Biochemist: This site mixes exposed hydrophobic side chains with acidic and basic ones, so an antibody has to cover the grease without stranding a charge. The target is an ABC transporter substrate-binding protein from an unclassified Mesorhizobium, possibly just one domain.

The target sequence is: MRLVQETAAAIAQIRAQFSGRADQPLAVVSMFDDRHVRVYGKGSLFQDVLDRLSLTNAWTAPTDSWGFSMLGIEELVAIGEARVISLDPIPPHVKIRIDQSSLWANLPCVKAGNVRTIPPVWPFGGLAAATRFATFLARA

The starting Fv is: VH: QVKLVQSGAEVKKPGASVKVSCKASGYTFEKAFYAWVRQAPGQGLEWIGEIFLQYDFTNYAQKFQGRATMTADTSTSTVYMELSSLRSEDTAVYYCARKEVGEYSSEVWGQGTTVTVSS VL: DIQMTQSPSSLSASVGDRVTITCQASQDVSIFVNWYQQKPGKAPKLLIYYASRLVSGVPSRFSGSGSGTDYTFTISSLQPEDIATYYCQQRYSLPKTFGGGTKVEIK

Structure prediction before any mutation:
């Protein structure tokens, strides 16, 4: 109970760092290969943090019971020019192939320069992961 | 529920072009891919390409790159596929199929459009 | 392009028989495999997605399994209405290629 309250307070303080910024929708992803992404939505730790930060998740389609969907990278076209927050690690061979991918390069969000990588956050890591994610997102 | 209605049968001569339409009706989620798949008489299914309706975002199989052109009209929920420089080998039934982004448990298929190329 | 080698190309079986169809991908497709049923004169119908997940309303006698490059589609007890051609499709990579199809007939 006390740890939950302290985490909420810490995230609320981080929320102030977004005050006065444009609220551009963002999607949170993990890349495991150069053709697919895991996109986090309803039911994920990341959605919970976005809600507490009053940020909009660009991914509004249904997710599975684990709070994510596995998608072909072309399906990111649906978020348009929204921000993409990519979680490390990205396997080195995958990063090379993505950097060479015309499919990736033609995505509206990539063409807009809206993709950022942040340090690893365990999607099921509980309250410490939530605070860690909020901190990294504020610096991104 | 979404239904896909395709344009009618076409008979073309070699060297001509054909443009097939696929109109979605009913409640639609605009974030959808429309794929085109053809089937020559007595043959299997062949994926041609796909278009994302809202962004004119297209992906073509290499075999059709430069001959197939897909376009969309979001105001009428209609996609088009034009195939140029027709040959007799292009004789087939052409299907459109709609899949909403992030939805893998369902697809909606049009009724097919027969294109016959003969001299 | 990822090639999907589907076998057999045709089969005949009796009502109640177990029917097995296989697809082998030319490279790992990580369970991004669909199975379709196509009856004569009709558009294909999706039965199975993600290699093993049954579309809502599809009879439970249909099933799929596999991983990596090797995928299997099974009809546990063939029924007369199952006469059709069946196709696998990989959706891992573009182009989203189909197998050559398996025509299923009843003896």
């Amino acid at each position: 109970m006390r740890l939950v309250q302290e985490t909420a307070a810490a995230i609320a303080q981080i929320r102030a760092q977004f005050s006065g910024r444009a609220d551009q929708p963002l999607a949170v992803v993990s890349m495991f290969d150069d053709r697919h992404v895991r996109v986090y939505g309803k039911g994920s730790l990341f959605q919970d943090v976005l809600d507490r930060l009053s940020l909009t998740n660009a991914w509004t389609a249904p997710t599975d019971s684990w709070g994510f969907s596995m998608l072909g990278i072309e399906e990111l076209v649906a978020i348009g020019e929204a921000r993409v927050i990519s979680l490390d690690p990205i396997p080195p061979h995958v990063k090379i192939r993505i950097d060479q991918s015309s499919l990736w390069a033609n995505l509206p969000c990539v063409k807009a320069g809206n993709v950022r990588t942040i340090p690893p956050v365990w999607p099921f890591g509980g309250l410490a992961a939530a605070t860690r994610f909020a901190t990294f997102l504020a610096r991104a | 529920q979404v239904k896909l209605v395709q344009s009618g049968a076409e008979v073309k001569k070699p060297g001509a072009s054909v443009k097939v339409s696929c109109k979605a009706s009913g409640y639609t989620f605009e974030k959808a891919f429309y794929a085109w798949v053809r089937q020559a008489p007595g043959q299997g299914l062949e994926w041609i390409g796909e278009i994302f309706l809202q962004y004119d975002f297209t992906n073509y199989a290499q075999k059709f790159q430069g001959r197939a052109t897909m376009t969309a009209d979001t105001s009428t929920s209609t996609v088009y596929m034009e195939l140029s420089s027709l040959r007799s080998e292009d004789t087939a039934v052409y299907y459109c199929a709609r899949k909403e982004v992030g939805e893998y448990s369902s697809e909606v298929w049009g009724q097919g459009t027969t294109v016959t190329v003969s001299s | 392009d990822i090639q999907m080698t589907q076998s057999p190309s045709s089969l005949s079986a009796s009502v109640g028989d177990r029917v097995t169809i296989t697809c082998q991908a030319s490279q790992d497709v990580s369970i991004f495999v669909n199975w379709y049923q196509q009856k004569p004169g009709k558009a294909p119908k999706l039965l199975i997605y993600y290699a093993s997940r049954l579309v809502s309303g599809v009879p439970s006698r249909f099933s799929g399994s596999g991983s990596g490059t090797d995928y299997t589609f099974t009809i546990s007890s063939l029924q007369p209405e199952d006469i059709a051609t069946y196709y696998c499709q990989q959706r891992y990579s573009l182009p989203k290629t189909f197998g050559g199809g398996t025509k299923v007939e009843i003896k």

Structural biologist: Every structure here, and every gain or loss in binding, is a computational estimate rather than a measurement. HC and LC mark the antibody's heavy and light chains, each numbered sequentially; unlabelled residues are the target's. Each variant is compared with the parent, the best design so far.

Biochemist: Does predicted binding get better or worse with LC L94D?

Structural biologist: Far worse, most likely. In the parent this CDR-L3 leucine rests against L103, while the variant has no reliable pose. Aspartate presumably suits that hydrophobic neighbor poorly.

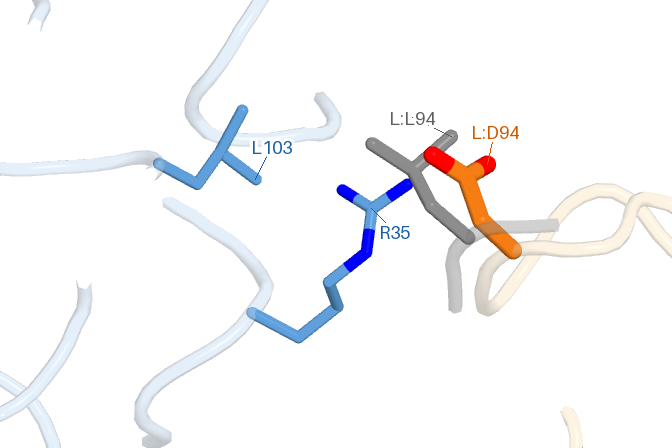
LC L94D near R35 and L103, with the old side chain gray, the new one orange and target residues blue. These views use one predicted model apiece and draw its polar contacts as dashes; the discussion ignores those that don't recur across predictions.

Biochemist: Is LC Y50I/S93K expected to be a stronger or weaker binder than the parent?

Structural biologist: A weaker one, by prediction. Isoleucine cannot make the hydrogen bond from LC Y50, in CDR-L2, to the M70 backbone. The lysine, like the serine, only grazes R35, but brings a like charge. Hydrogen bonds from HC Y104 to E75 and the LC Y92 backbone to H36 also go. Either mutation could be responsible.

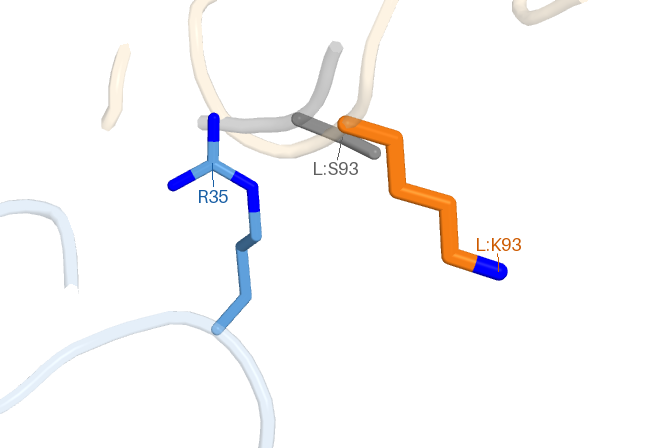
LC S93K beside R35.

Biochemist: How would modelled binding shift with HC K31V?

Structural biologist: It would likely weaken. The CDR-H1 lysine has no steady contact. Valine packs against A78, but LC Y92 stops packing on R35.

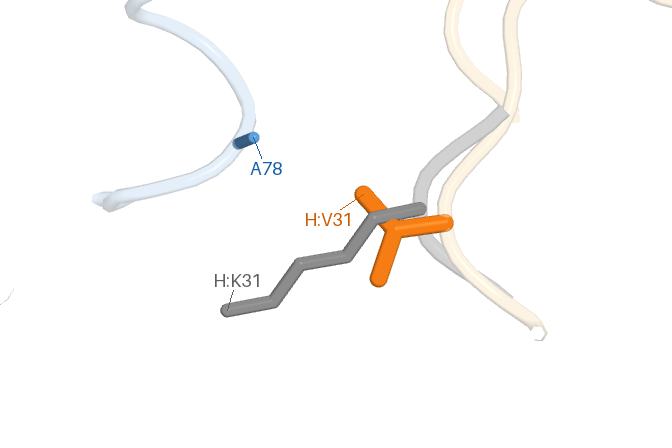
HC K31V beside A78.

Biochemist: Does HC K31Y make the association less stable?

Structural biologist: Yes, it is predicted to. Tyrosine only brushes A78, and the LC Y92 backbone loses its bond to H36. Local contacts explain neither result here, though both mutations remove a positive charge that may complement the target's acids.

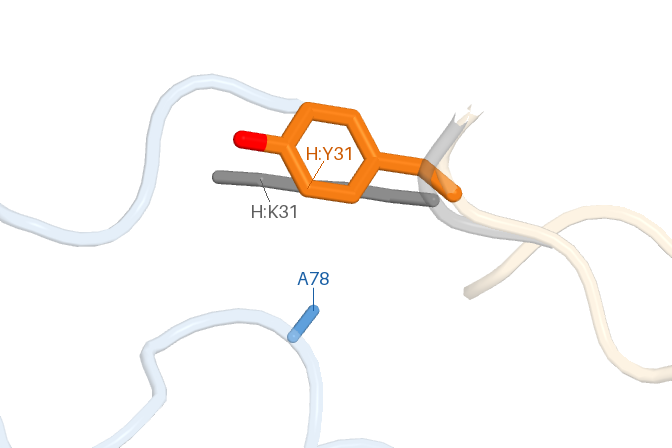
HC K31Y beside A78.

Biochemist: Is the prediction better or worse with LC S93D?

Structural biologist: Better, most likely. Where serine hardly reaches R35, aspartate packs against it and forms a salt bridge. That apparently outweighs the lost packing between LC Y92 and R35. This variant becomes the parent.

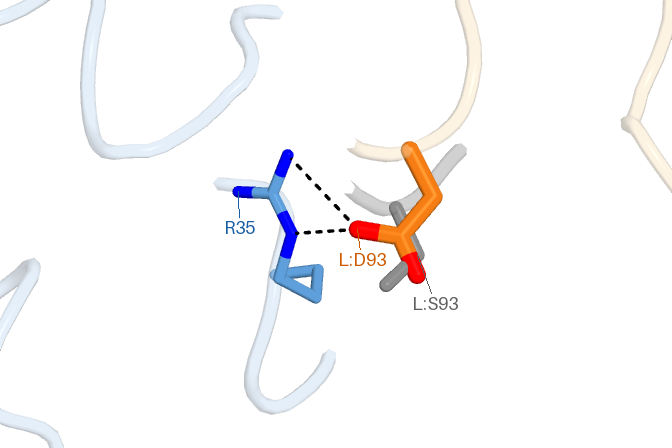
LC S93D beside R35.

Biochemist: Which describes HC L53P/S105G with LC A51T/K96W, stronger or weaker?

Structural biologist: Stronger in the prediction, so all four carry forward. Only LC 96, in CDR-L3, contacts the target steadily, trading a salt bridge with E74 for tryptophan packing against it. HC V101 gains contact with L71, LC F32 with the target's own F32, and LC Y50 bonds to the M70 backbone, while LC Y92 loses hydrogen bonds to D33 and H36. The other mutations might reshape the loops, so none gets sole credit.

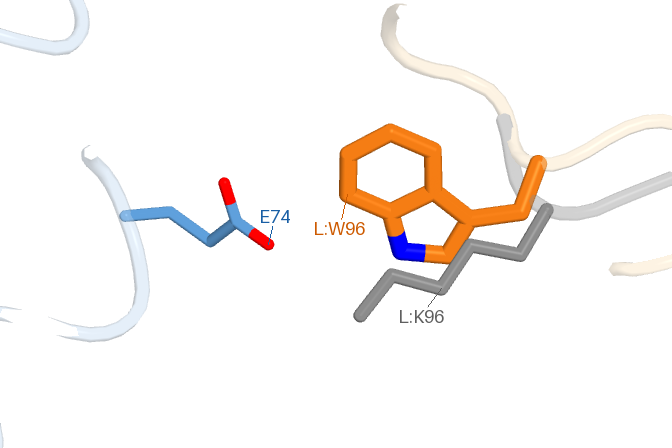
LC K96W beside E74.

Biochemist: What would HC G102K do to predicted binding?

Structural biologist: It would likely weaken it. This CDR-H3 glycine lightly touches W59, L71 and E75. Lysine hydrogen-bonds to S69, packs on S69 and L71, and bonds to E75 through its backbone. But the pose shifts: HC F57 leaves E74 for P108, which HC Y55 releases. Accommodating the side chain seems to cost more than its contacts repay.

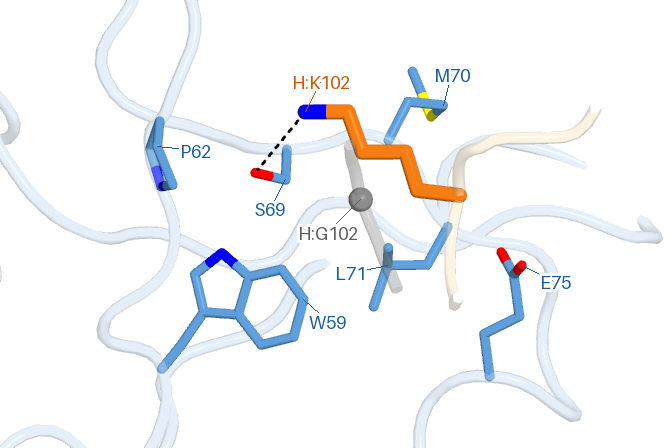
HC G102K among W59, P62, S69, M70, L71 and E75.

Biochemist: Does LC L94M/W96Y destabilize the complex?

Structural biologist: No, the modelled association becomes more stable, and this is the new parent. Methionine packs on E74, whereas leucine lay against L103. Tyrosine replaces tryptophan's packing with hydrogen bonds to both R35 and E74, plausibly because its hydroxyl can donate and accept. HC Y104 gains L71 packing and a bond to the G72 backbone, and LC Y92 regains D33, although HC V101 and LC F32 shed some packing. The two mutations' contributions aren't separated.

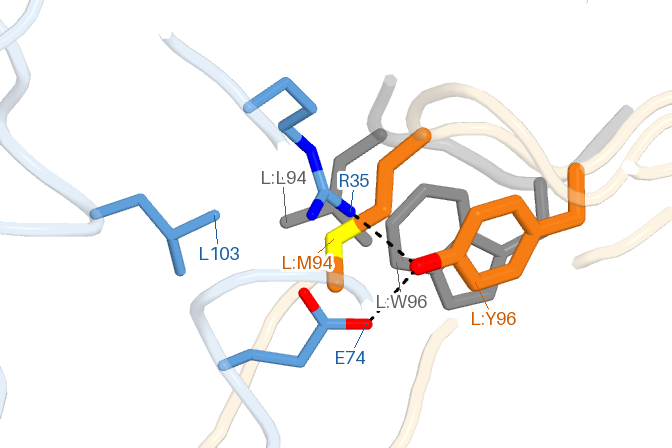
LC W96Y and L94M with R35, E74 and L103.

Biochemist: Is computed binding better or worse with HC Y55I/G102W/Y104S plus LC Y92E?

Structural biologist: Far worse, most likely, with no dependable pose. In the parent, HC Y55 in CDR-H2 covers V77, G80 and P108, HC Y104 lies on L71 and E75, and LC Y92 engages D33 and H36. Removing those rings, adding an acid near D33 or replacing the glycine with tryptophan could each hurt.

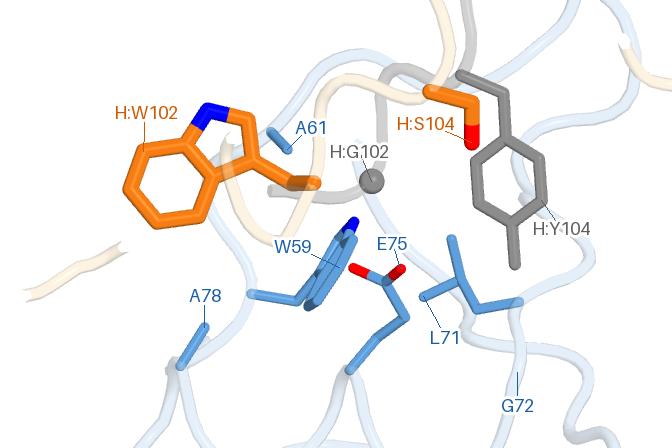
HC G102W and Y104S with W59, A61, L71, G72, E75 and A78.

Biochemist: Is HC F52M/V101Y/G102N with LC R91Q expected to give a stronger binder or a weaker one?

Structural biologist: A much weaker one is predicted, and its placement is uncertain. The parent's HC F52 sits on V77 and A78, HC V101 fits against W59 and A78, and the HC G102 backbone bonds to E75; LC R91 only skims H36. Crowding in CDR-H3 is plausible but unproven.

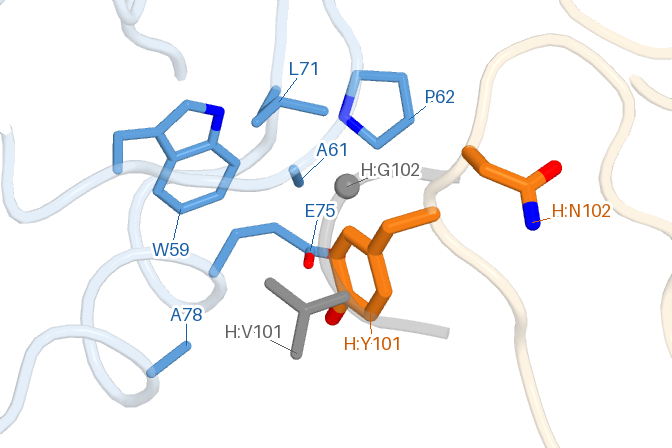
HC V101Y and G102N, overlaid on the parent's pose, with W59, A61, P62, L71, E75 and A78.

Biochemist: How would modelled binding respond to LC D93S/M94L?

Structural biologist: It would likely weaken. Restoring these starting residues removes the R35 salt bridge and moves the packing at LC 94 from E74 back to L103. LC Y92 also loses its bond to D33. This fits the earlier gain from aspartate alone, but leaves methionine's own value open.

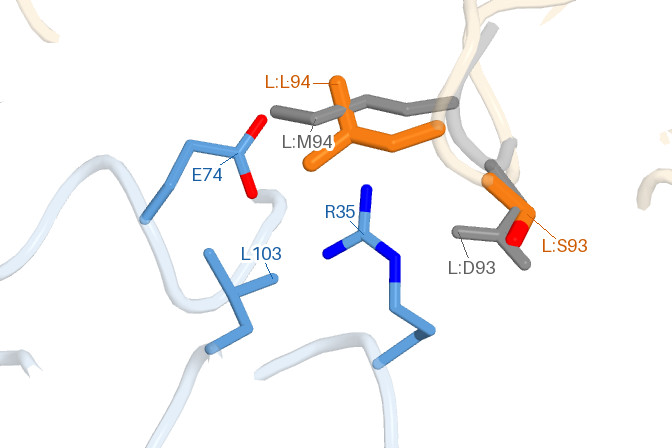
LC M94L and D93S with R35, E74 and L103.

Biochemist: Does HC G102D make the association less stable?

Structural biologist: Yes, far less stable in the model. Aspartate keeps the backbone bond to E75 and packs on W59, but HC Y104 loses L71, HC E103 loses P62 and HC F57 loses L103. Since lysine also fares poorly, I infer that this position tolerates side chains badly, with repulsion from E75 perhaps adding to aspartate's penalty.

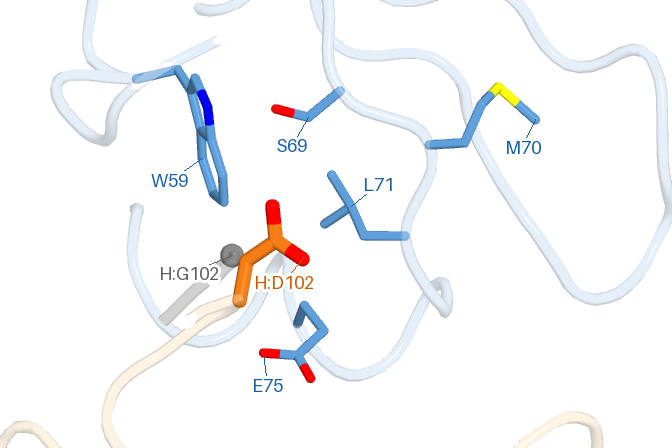
HC G102D among W59, S69, M70, L71 and E75.

Biochemist: Is HC F33P/V101N predicted to bind better or worse?

Structural biologist: Far worse, most likely; no convincing pose emerges. HC F33 in CDR-H1 spans E74, E75 and V77. Proline removes that ring and may distort the loop, while asparagine puts a polar amide where valine meets W59 and A78.

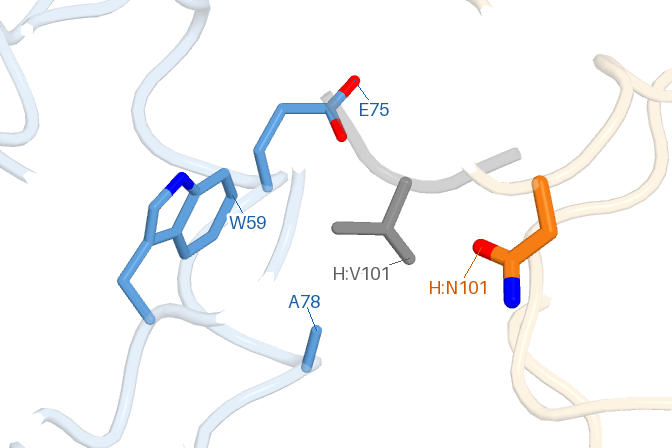
HC V101N, overlaid on the parent's pose, with W59, E75 and A78.

Biochemist: Is HC F52L/F57L/V101I with LC F32I stronger or weaker than the parent?

Structural biologist: Much weaker, by prediction, and without a trustworthy pose. In the parent, HC F57 in CDR-H2 reaches across E74, V77, L103, N106 and L107, beside HC F52, and LC F32 in CDR-L1 covers H36 and M70. Every replacement is still hydrophobic, suggesting that shape matters too, though no single mutation is isolated.

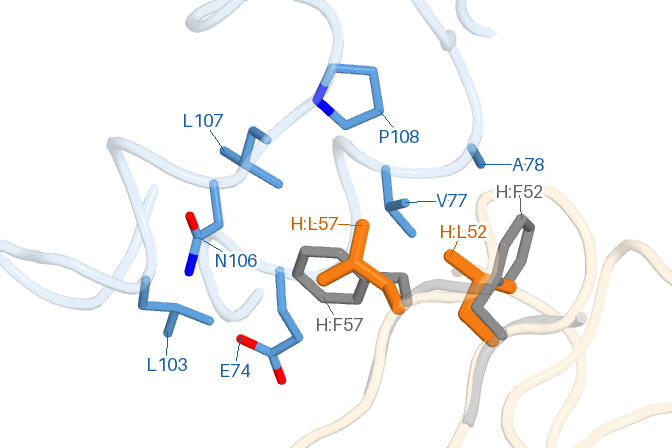
HC F57L and F52L, overlaid on the parent's pose, with E74, V77, A78, L103, N106, L107 and P108.

Biochemist: How would predicted binding shift with HC F52A/Y55S/F57M and LC Y50N?

Structural biologist: It would likely weaken. The broad aromatic cover from CDR-H2 shrinks to methionine on V77, with alanine and serine just brushing that residue. Asparagine loses the bond to the M70 backbone. HC V101 gains packing on E75, apparently too little to compensate.

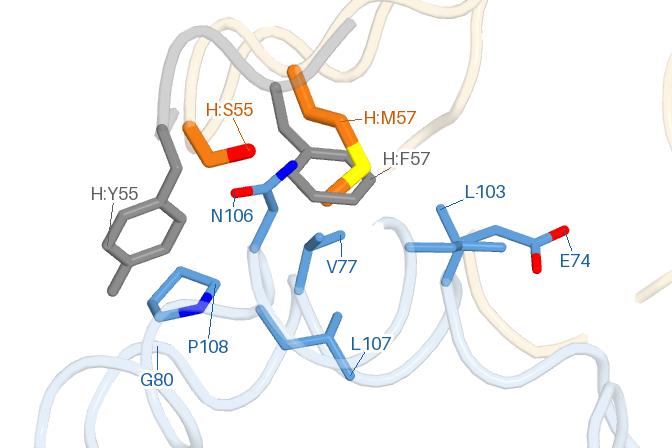
HC F57M and Y55S with E74, V77, G80, L103, N106, L107 and P108.

Biochemist: Which design is best overall?

Structural biologist: The one carrying HC L53P/S105G and LC A51T/S93D/L94M/K96Y. It has a confidently modelled interface and is predicted to bind far better than the start.

Its sequence is: VH: QVKLVQSGAEVKKPGASVKVSCKASGYTFEKAFYAWVRQAPGQGLEWIGEIFPQYDFTNYAQKFQGRATMTADTSTSTVYMELSSLRSEDTAVYYCARKEVGEYGSEVWGQGTTVTVSS VL: DIQMTQSPSSLSASVGDRVTITCQASQDVSIFVNWYQQKPGKAPKLLIYYTSRLVSGVPSRFSGSGSGTDYTFTISSLQPEDIATYYCQQRYDMPYTFGGGTKVEIK

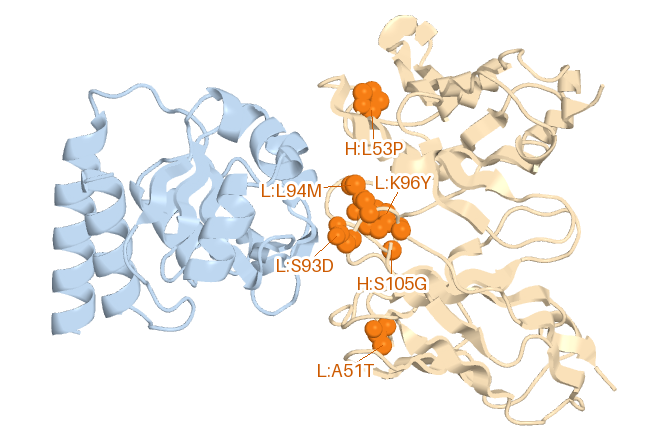
The final complex, with the target pale blue, the binder pale orange and side chains that differ from the start as orange spheres.

Biochemist: So what does this target want from a binder?

Structural biologist: The predictions favor aromatic rings at HC 33, 52, 55 and 57 over the surface around V77, and a compact hydrophobic residue at HC 101 against W59 and A78. They also favor keeping HC Y104 and LC F32, Y50 and Y92, though the evidence for all these comes from combined mutations.

The charged residues get specific partners: aspartate at LC 93 for R35, lysine at HC 99 for E75, and tyrosine at LC 96 linking R35 and E74, with an uncharged, greasy side chain at LC 94. Glycine at HC 102 and lysine at HC 31 are best retained. The predictions discourage acids at LC 94 or HC 102, stripping several rings at once, and adding a local contact at the expense of the surrounding fit.